# Binding an arginine-rich surface of an AbiEi antitoxin domain

The surface covered by the binder is made of loops, strand residues and short stretches of helix, with several arginines set among prolines and histidines. It belongs to an AbiEi antitoxin C-terminal domain-containing protein from Agromyces.

Target sequence: MPRLPDVLDITEFSLPELCAARLDGELVPVLDRWIAIDAPDLPSVRARTLGGAPDGPAIAGWSAAWVHGATPVPPSIAEFCVPHGARVARSRDPRRLIREVTIATEDLTIAGGCRCTSVERTAFDLARDPGYDDRRLAPVLANLLGADPALPARLRERFAPERRVPHRRLALARLSRLNV

Starting minibinder, 70 residues: RLFELKEEFLSRMGSVDPREFYDYLAEQYSKLMGVERPSDEEVLDYFEDLADDDPEGLDELYREFGERLR

This is the structural model for those sequences.
């Protein structure tokens, strides 16, 4: 038997095989997939665990932060986004969320071999999201911003009042607490 | 908080139809945040931020909304 892939699902292995490997301590469950316990902790493994693709919806939100390596905490849902007007089949899996959102092509990139929001866009999206606890979010934002010393200034420009961004006050307060 | 937000919104509507402008704000919020059904608090907090932090931007949004009605 060749070495098992780093990320496994039911389409590649029978449920008994996956259960047996889990009981032997060889797999760790994440969402609806399994990661080999000896798999390297790489963006490509993280992106494939979420079901990302190079030509599909962009990995977004906390899921994108995880792919970028900004947090060790895997997401509870696989989050994706598409620009308005994209033709994408609606997901019926409650652990997968595809949001249609205003987003420029410059905010999209390839991370871990899959389409993903850029580090800058990921930080922009998380900073303005009222659903995250500030204590949990702070280290993630700090890690994303550490990728580029110019990024905090660019984020503040994106939150300028004339941009009409929802939750700009929340985002700027979060950035201020990071002393950036 | 929601009651205060509703009062502030209505007090600023003047000659603008409050229901139609609210729906326009909710649509803008949805497109920018990727949320299909924003709560009243989310929409009205957004209005308050615009009104408090960028009055000129709010006036422009009123103008843009008014042009759609004509």
């Amino acid at each position: 038997m060749p070495r098992l892939p780093d990320v496994l699902d039911i389409t590649e292995f029978s449920l008994p095989e996956l259960c047996a490997a889990r009981l032997d301590g060889e797999l760790v469950p994440v969402l609806d997939r399994w990661i080999a316990i000896d798999a390297p902790d790489l963006p490509s493994v993280r992106a494939r665990t979420l079901g990302g693709a190079p030509d599909g919806p962009a990995i977004a939100g906390w899921s994108a932060a995880w792919v970028h390596g900004a947090t060790p905490v895997p997401p509870s849902i696989a989050e994706f986004c598409v620009p308005h007007g994209a033709r994408v089949a609606r997901s019926r899996d409650p652990r997968r969320l595809i949001r249609e959102v205003t987003i420029a092509t410059e905010d999209l990139t390839i991370a871990g071999g899959c389409r993903c929001t850029s580090v800058e866009r990921t930080a922009f999206d998380l900073a303005r999201d009222p659903g995250y606890d500030d204590r949990r979010l702070a280290p993630v934002l700090a890690n994303l911003l550490g990728a580029d010393p110019a990024l905090p200034a660019r984020l503040r420009e994106r939150f300028a009042p004339e941009r009409r961004v929802p939750h700009r006050r929340l985002a700027l307060a979060r950035l201020s607490r990071l002393n950036v | 908080r929601l009651f205060e937000l509703k009062e502030e919104f209505l007090s600023r509507m003047g000659s603008v139809d409050p229901r139609e402008f609210y729906d326009y704000l909710a649509e803008q919020y949805s497109k920018l945040m990727g949320v299909e059904r924003p709560s009243d608090e989310e929409v009205l907090d957004y209005f308050e931020d615009l009104a408090d932090d960028d009055p000129e931007g709010l006036d422009e949004l009123y103008r843009e909304f008014g042009e759609r009605l004509r």

All structures and binding effects described here are calculated, and none is measured.

At the start, the binder's helix 2 lies against the target's His84, Thr102, Arg128, Pro166 and His167. Helices 3 and 4 bring acidic side chains to the target's Arg164, Arg168 and Arg169. Each round swaps one or more binder residues in the best design so far and is judged against that design.

## Helix 3 and the loop after it

Round 1 swaps Glu42 to His in helix 3, and predicted affinity rises. The glutamate has no lasting contact with the target, whereas the histidine packs against the target's Pro130 and His167. A flat ring suits these cyclic side chains, which probably explains the gain. The binder's Asp49 also picks up packing and a salt bridge with the target's Arg168. His42 is carried forward.

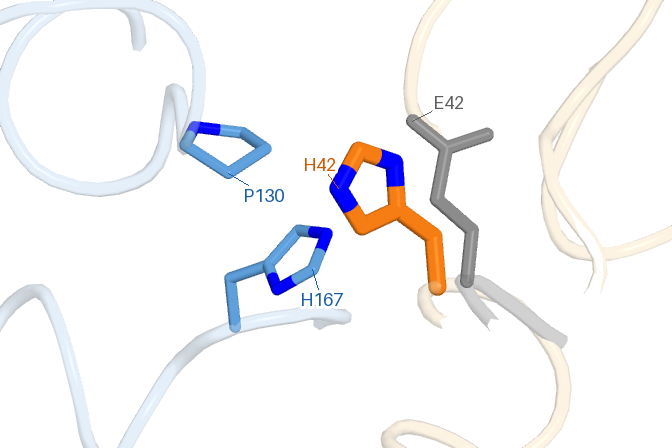
Glu42 to His beside Pro130 and His167, with the old side chain gray, the new one orange and target residues blue. Throughout, dashed lines are the polar contacts of just the one model drawn; the text counts only contacts that most of the models share.

Round 2 combines Glu7 to Arg, Tyr46 to Trp and Asp54 to Asn, and is predicted to strengthen binding. Position 7, in helix 1, makes no steady contact either way. Like the tyrosine, Trp46 packs on the target's Arg164 and Pro166 and hydrogen-bonds to the Arg164 backbone, but it offers a broader ring. Asn54, in the loop after helix 3, keeps its packing on the target's Pro161 and adds a hydrogen bond to that residue's backbone, something an amide can donate and a carboxylate cannot. Credit cannot be divided among the three swaps, and all are kept.

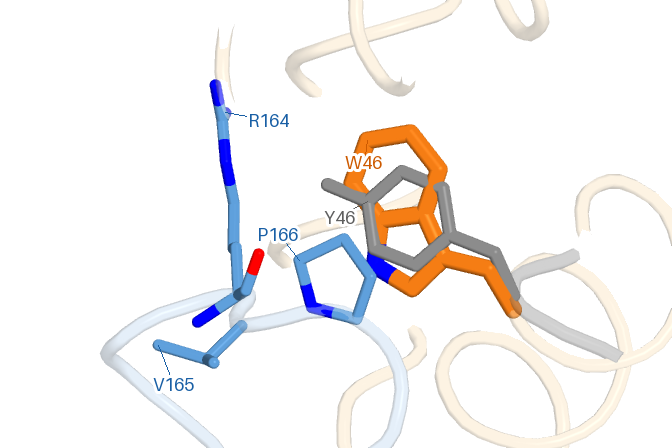
Tyr46 to Trp, with the target's Arg164, Val165 and Pro166.

In round 3, Asp52 to Glu leaves predicted affinity about level. Either acid forms a salt bridge with the target's Arg169, so the extra length seems unimportant. Nearby, the binder's Asp53 gains a bridge to that arginine while Glu48 loses one. Asp52 stays.

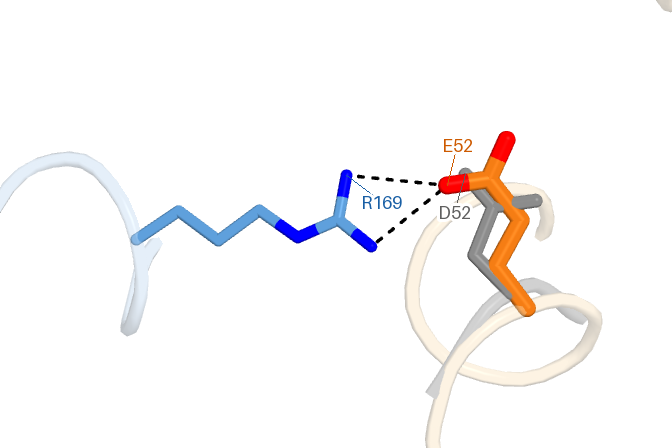
Asp52 to Glu, with the target's Arg169.

## Helices 2 and 3 and their surroundings

Round 4 makes Leu32 to Glu, Asp49 to Glu and Asp52 to Glu, and comes out roughly even in the prediction. Glu32, in helix 2, gains a salt bridge with the target's Arg128 but gives up packing on Thr102. Glu49 trades salt bridges with Arg168 and Arg169 for hydrogen bonds to the target backbone, while Glu52 still pairs with Arg169. The binder's Met33 loses its packing on His167. Gains and losses may cancel, and none of the swaps is kept.

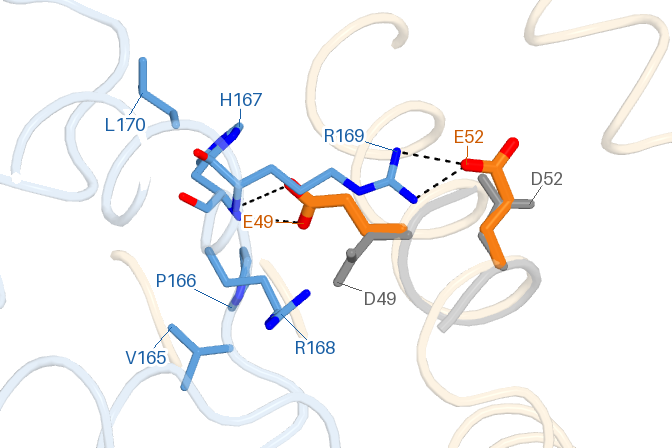
Asp49 to Glu and Asp52 to Glu, with the target stretch from Val165 to Leu170.

Val35 to Leu, Trp46 to Phe and Asn54 to Lys make up round 5, which the calculation strongly disfavors. No reliable bound arrangement emerges, so the new contacts are unknown. Beforehand, the loop residue Val35 only grazes the target's Arg99, while Trp46 and Asn54 both hydrogen-bond to the target backbone. Phenylalanine has no side-chain donor, and lysine brings positive charge to an arginine-rich surface. Either could contribute, but the cause is unresolved and the set is dropped.

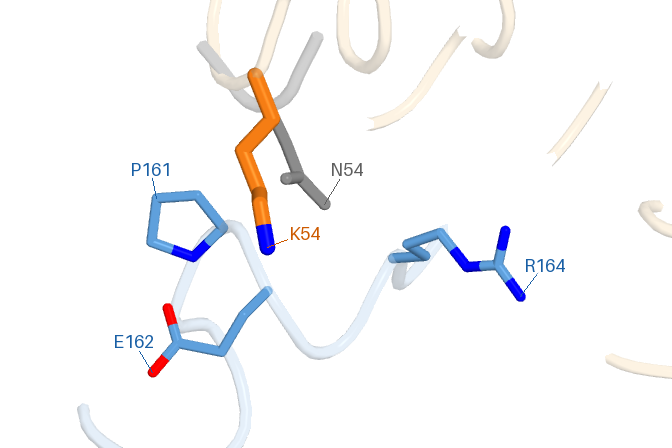
Asn54 to Lys, with the target's Pro161, Glu162 and Arg164.

Round 6 joins Glu8 to Arg and Ser11 to Ala with Asp52 to Glu, and predicted binding hardly moves. The two helix 1 positions have no steady target contact before or after, and position 52 keeps its bridge to the target's Arg169. The best design so far stands.

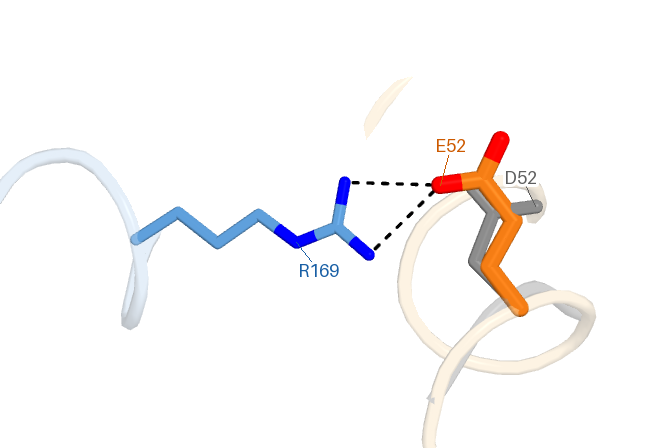
Asp52 to Glu beside the target's Arg169.

Round 7 tries Leu32 to Glu alone, and the calculation shows no clear preference. Packing on the target's Pro166 persists, while the Thr102 contact and a backbone hydrogen bond to Arg128 give way to packing and a salt bridge with Arg128. A new ion pair can merely repay what it displaces, as seems to happen here. Leu32 remains.

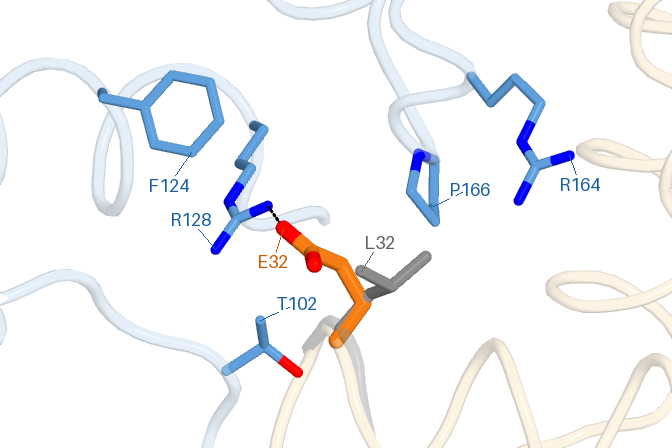
Leu32 to Glu among the target's Thr102, Phe124, Arg128, Arg164 and Pro166.

Met33 to Tyr, in round 8, is predicted to weaken binding. Both residues pack on the target's Arg128, Pro166 and His167, and the tyrosine even adds hydrogen bonds to the backbone of Arg128 and Pro166. The contacts do not explain the loss, though flexible methionine may fit more comfortably than a rigid ring. Met33 is retained.

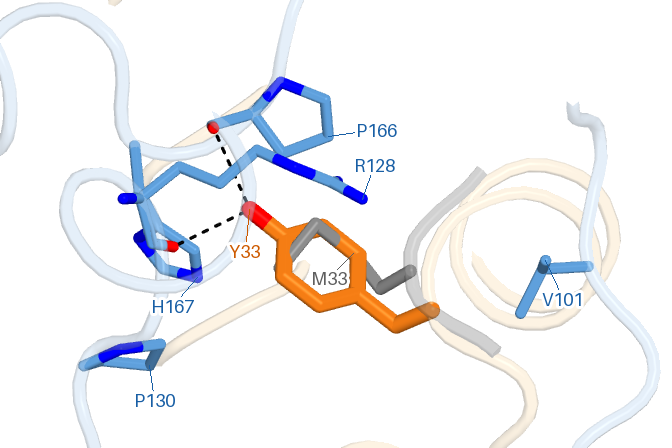
Met33 to Tyr, with the target's Val101, Arg128, Pro130, Pro166 and His167.

With His42 to Val in round 9, predicted affinity falls. Valine still packs on the target's His167 but no longer on Pro130. This supports the idea that position 42 needs enough reach to cover both, and histidine stays.

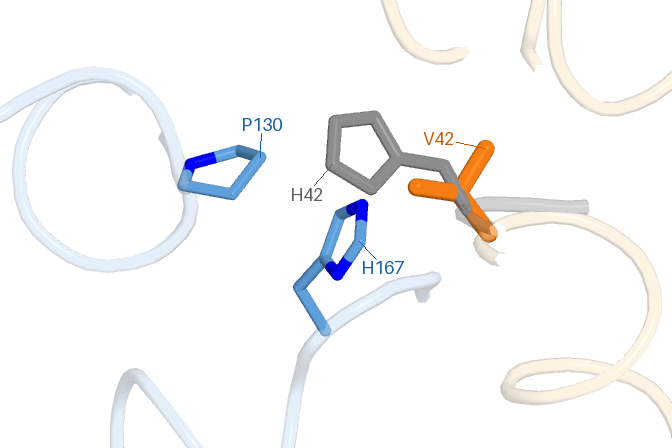
His42 to Val, with the target's Pro130 and His167.

## Around the target stretch from Pro161 to Arg169

Round 10 brings Lys31 to Glu, Leu50 to Phe and Glu60 to Lys, and comes out far behind in the prediction. Position 31 keeps its backbone hydrogen bonds to the target's His84 and Thr102, and Phe50 packs on Arg164 as leucine does. In helix 4, however, Lys60 loses the glutamate's salt bridge to Arg164, and neighboring Leu61 loses its packing there. That charge reversal is a plausible cause, although it is not tested alone. All three swaps are discarded.

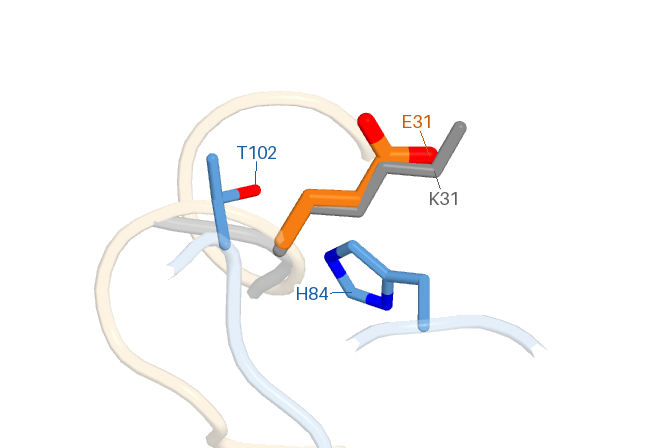
Lys31 to Glu, with the target's His84 and Thr102.

Round 11 isolates Asp49 to Glu, with little change in predicted affinity. Aspartate forms salt bridges with the target's Arg168 and Arg169, whereas the longer glutamate hydrogen-bonds to the backbone of His167, Arg168 and Arg169. The two arrangements appear comparable, and Asp49 stays.

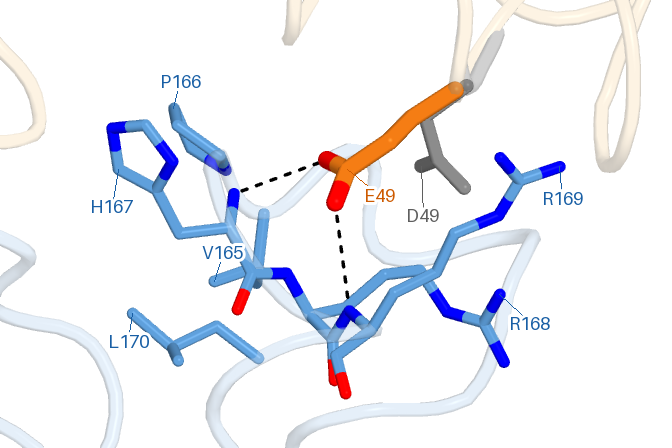
Asp49 to Glu, with target residues Val165 through Leu170.

Asn54 to Ser, in round 12, is about neutral in the calculation. Serine preserves both the packing on the target's Pro161 and the hydrogen bond to its backbone, so a small hydroxyl can apparently stand in for the amide. Asn54 is kept. As in several unrelated rounds, Asp53 replaces Glu48 in a bridge to the target's Arg169, an exchange that does not track the outcome.

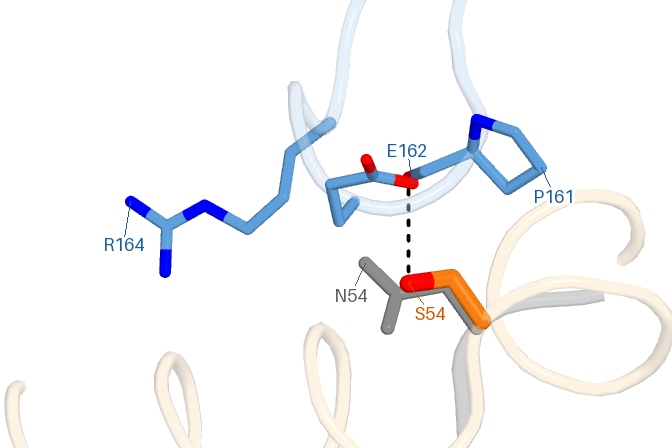
Asn54 to Ser, with the target's Pro161, Glu162 and Arg164.

Round 13 swaps His42 to Thr, Asn54 to Gln and Glu64 to Tyr, and predicted affinity falls sharply. Thr42 loses the target's Pro130 and only brushes His167. Gln54 packs on Pro161 and Glu162 without the backbone hydrogen bond. Tyr64, in helix 4, forfeits a salt bridge to Arg164, and the binder's Trp46 also loses its hydrogen bond to that residue. With so much disturbed, no single swap can be blamed, and none is kept.

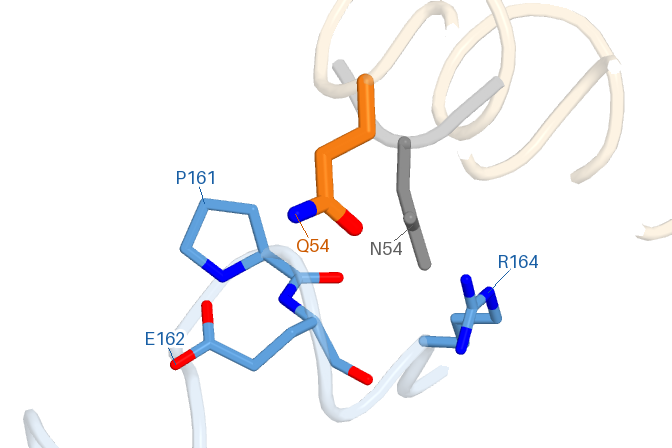
Asn54 to Gln, with the target's Pro161, Glu162 and Arg164.

## Helix 1, the loop before helix 3, and helix 3 itself

In round 14, Phe3 to Glu leaves predicted binding essentially unchanged. Neither side chain at this helix 1 position makes steady contact with the target, which probably explains why so large a chemical change matters so little. Phe3 remains.

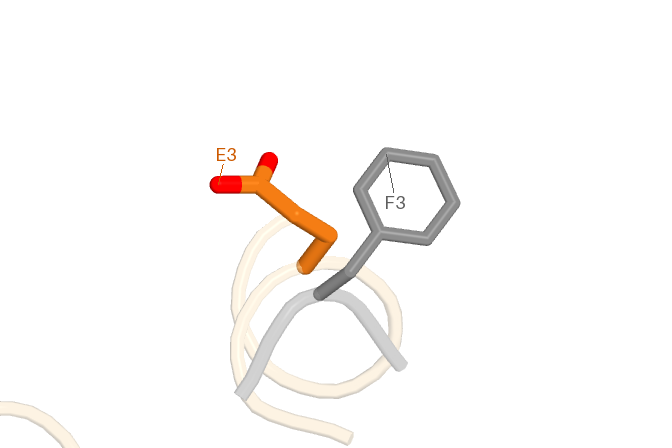
Phe3 to Glu, with no target residue near enough to draw.

Round 15 changes Ser39 to Pro and finishes about level in the prediction. Proline restricts the backbone, but this loop position has no steady target contact in either form. The binder's Glu48 loses its bridge to the target's Arg169 at no evident cost. Ser39 stays.

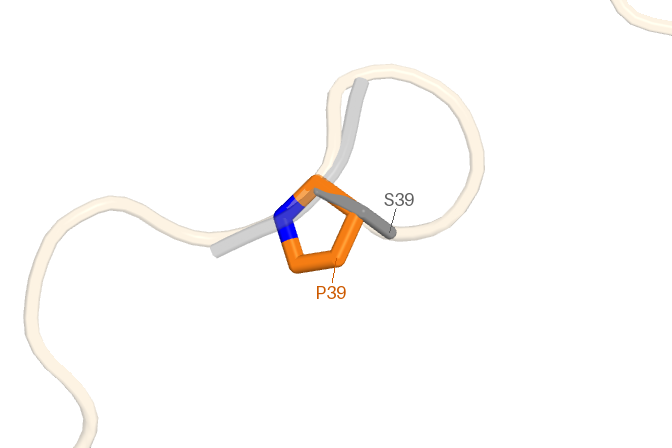
Ser39 to Pro, with no target residue close enough to show.

Leu50 to Arg, in round 16, is predicted to weaken binding greatly. The new side chain still packs on the target's Arg164, but now sets one positive charge beside another. The binder's Asp49 also loses its packing and salt bridge with Arg168. Repulsion is the likely cause, and Leu50 is retained.

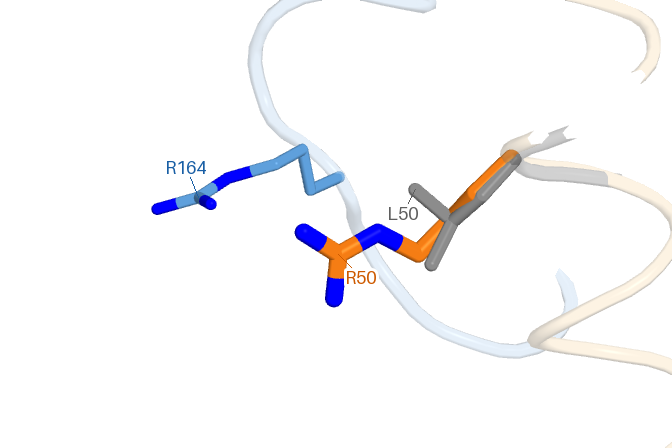
Leu50 to Arg, with the target's Arg164.

## The whole interface

The best design overall comes from round 2 and carries Glu7 to Arg, Glu42 to His, Tyr46 to Trp and Asp54 to Asn. Its modelled interface is confident, and it is predicted to bind far better than the starting design.

Final sequence: RLFELKREFLSRMGSVDPREFYDYLAEQYSKLMGVERPSDEHVLDWFEDLADDNPEGLDELYREFGERLR

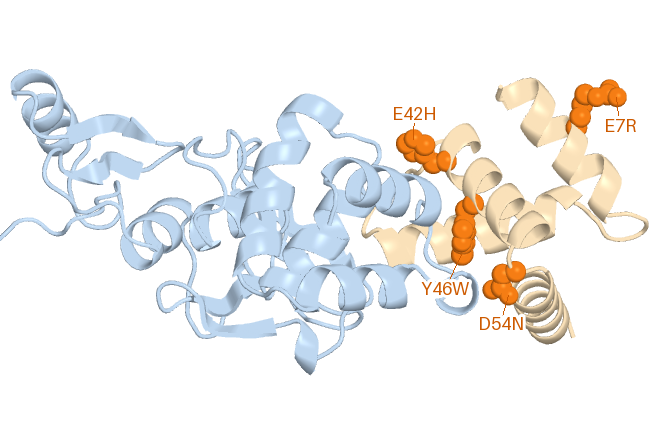
The final complex, with the target pale blue, the binder pale orange and side chains that differ from the start as orange spheres.

The predictions favor a binder that packs over the target's Pro130, Pro166 and His167. Histidine at binder position 42 spans Pro130 and His167, methionine is preferred to tyrosine at 33, and Tyr29 and Trp46 supply aromatic packing with hydrogen bonds. The backbone at positions 31 and 32 holds helix 2 to the target, and a short polar residue at 54, asparagine or serine, bonds to the backbone of Pro161.

Around this center, the favored design meets arginines with acids. The binder's Asp45, Glu48, Asp49, Asp52 and Asp53 face the target's Arg168 and Arg169, with either acid tolerated at 49 and 52. Glu60 and Glu64 pair with the target's Arg164 while Leu50 and Leu61 pack against it, although the two glutamates are only ever changed alongside other swaps. Above all, the calculations argue against positive charge beside Arg164, and they also disfavor a side chain at 42 too short to reach Pro130.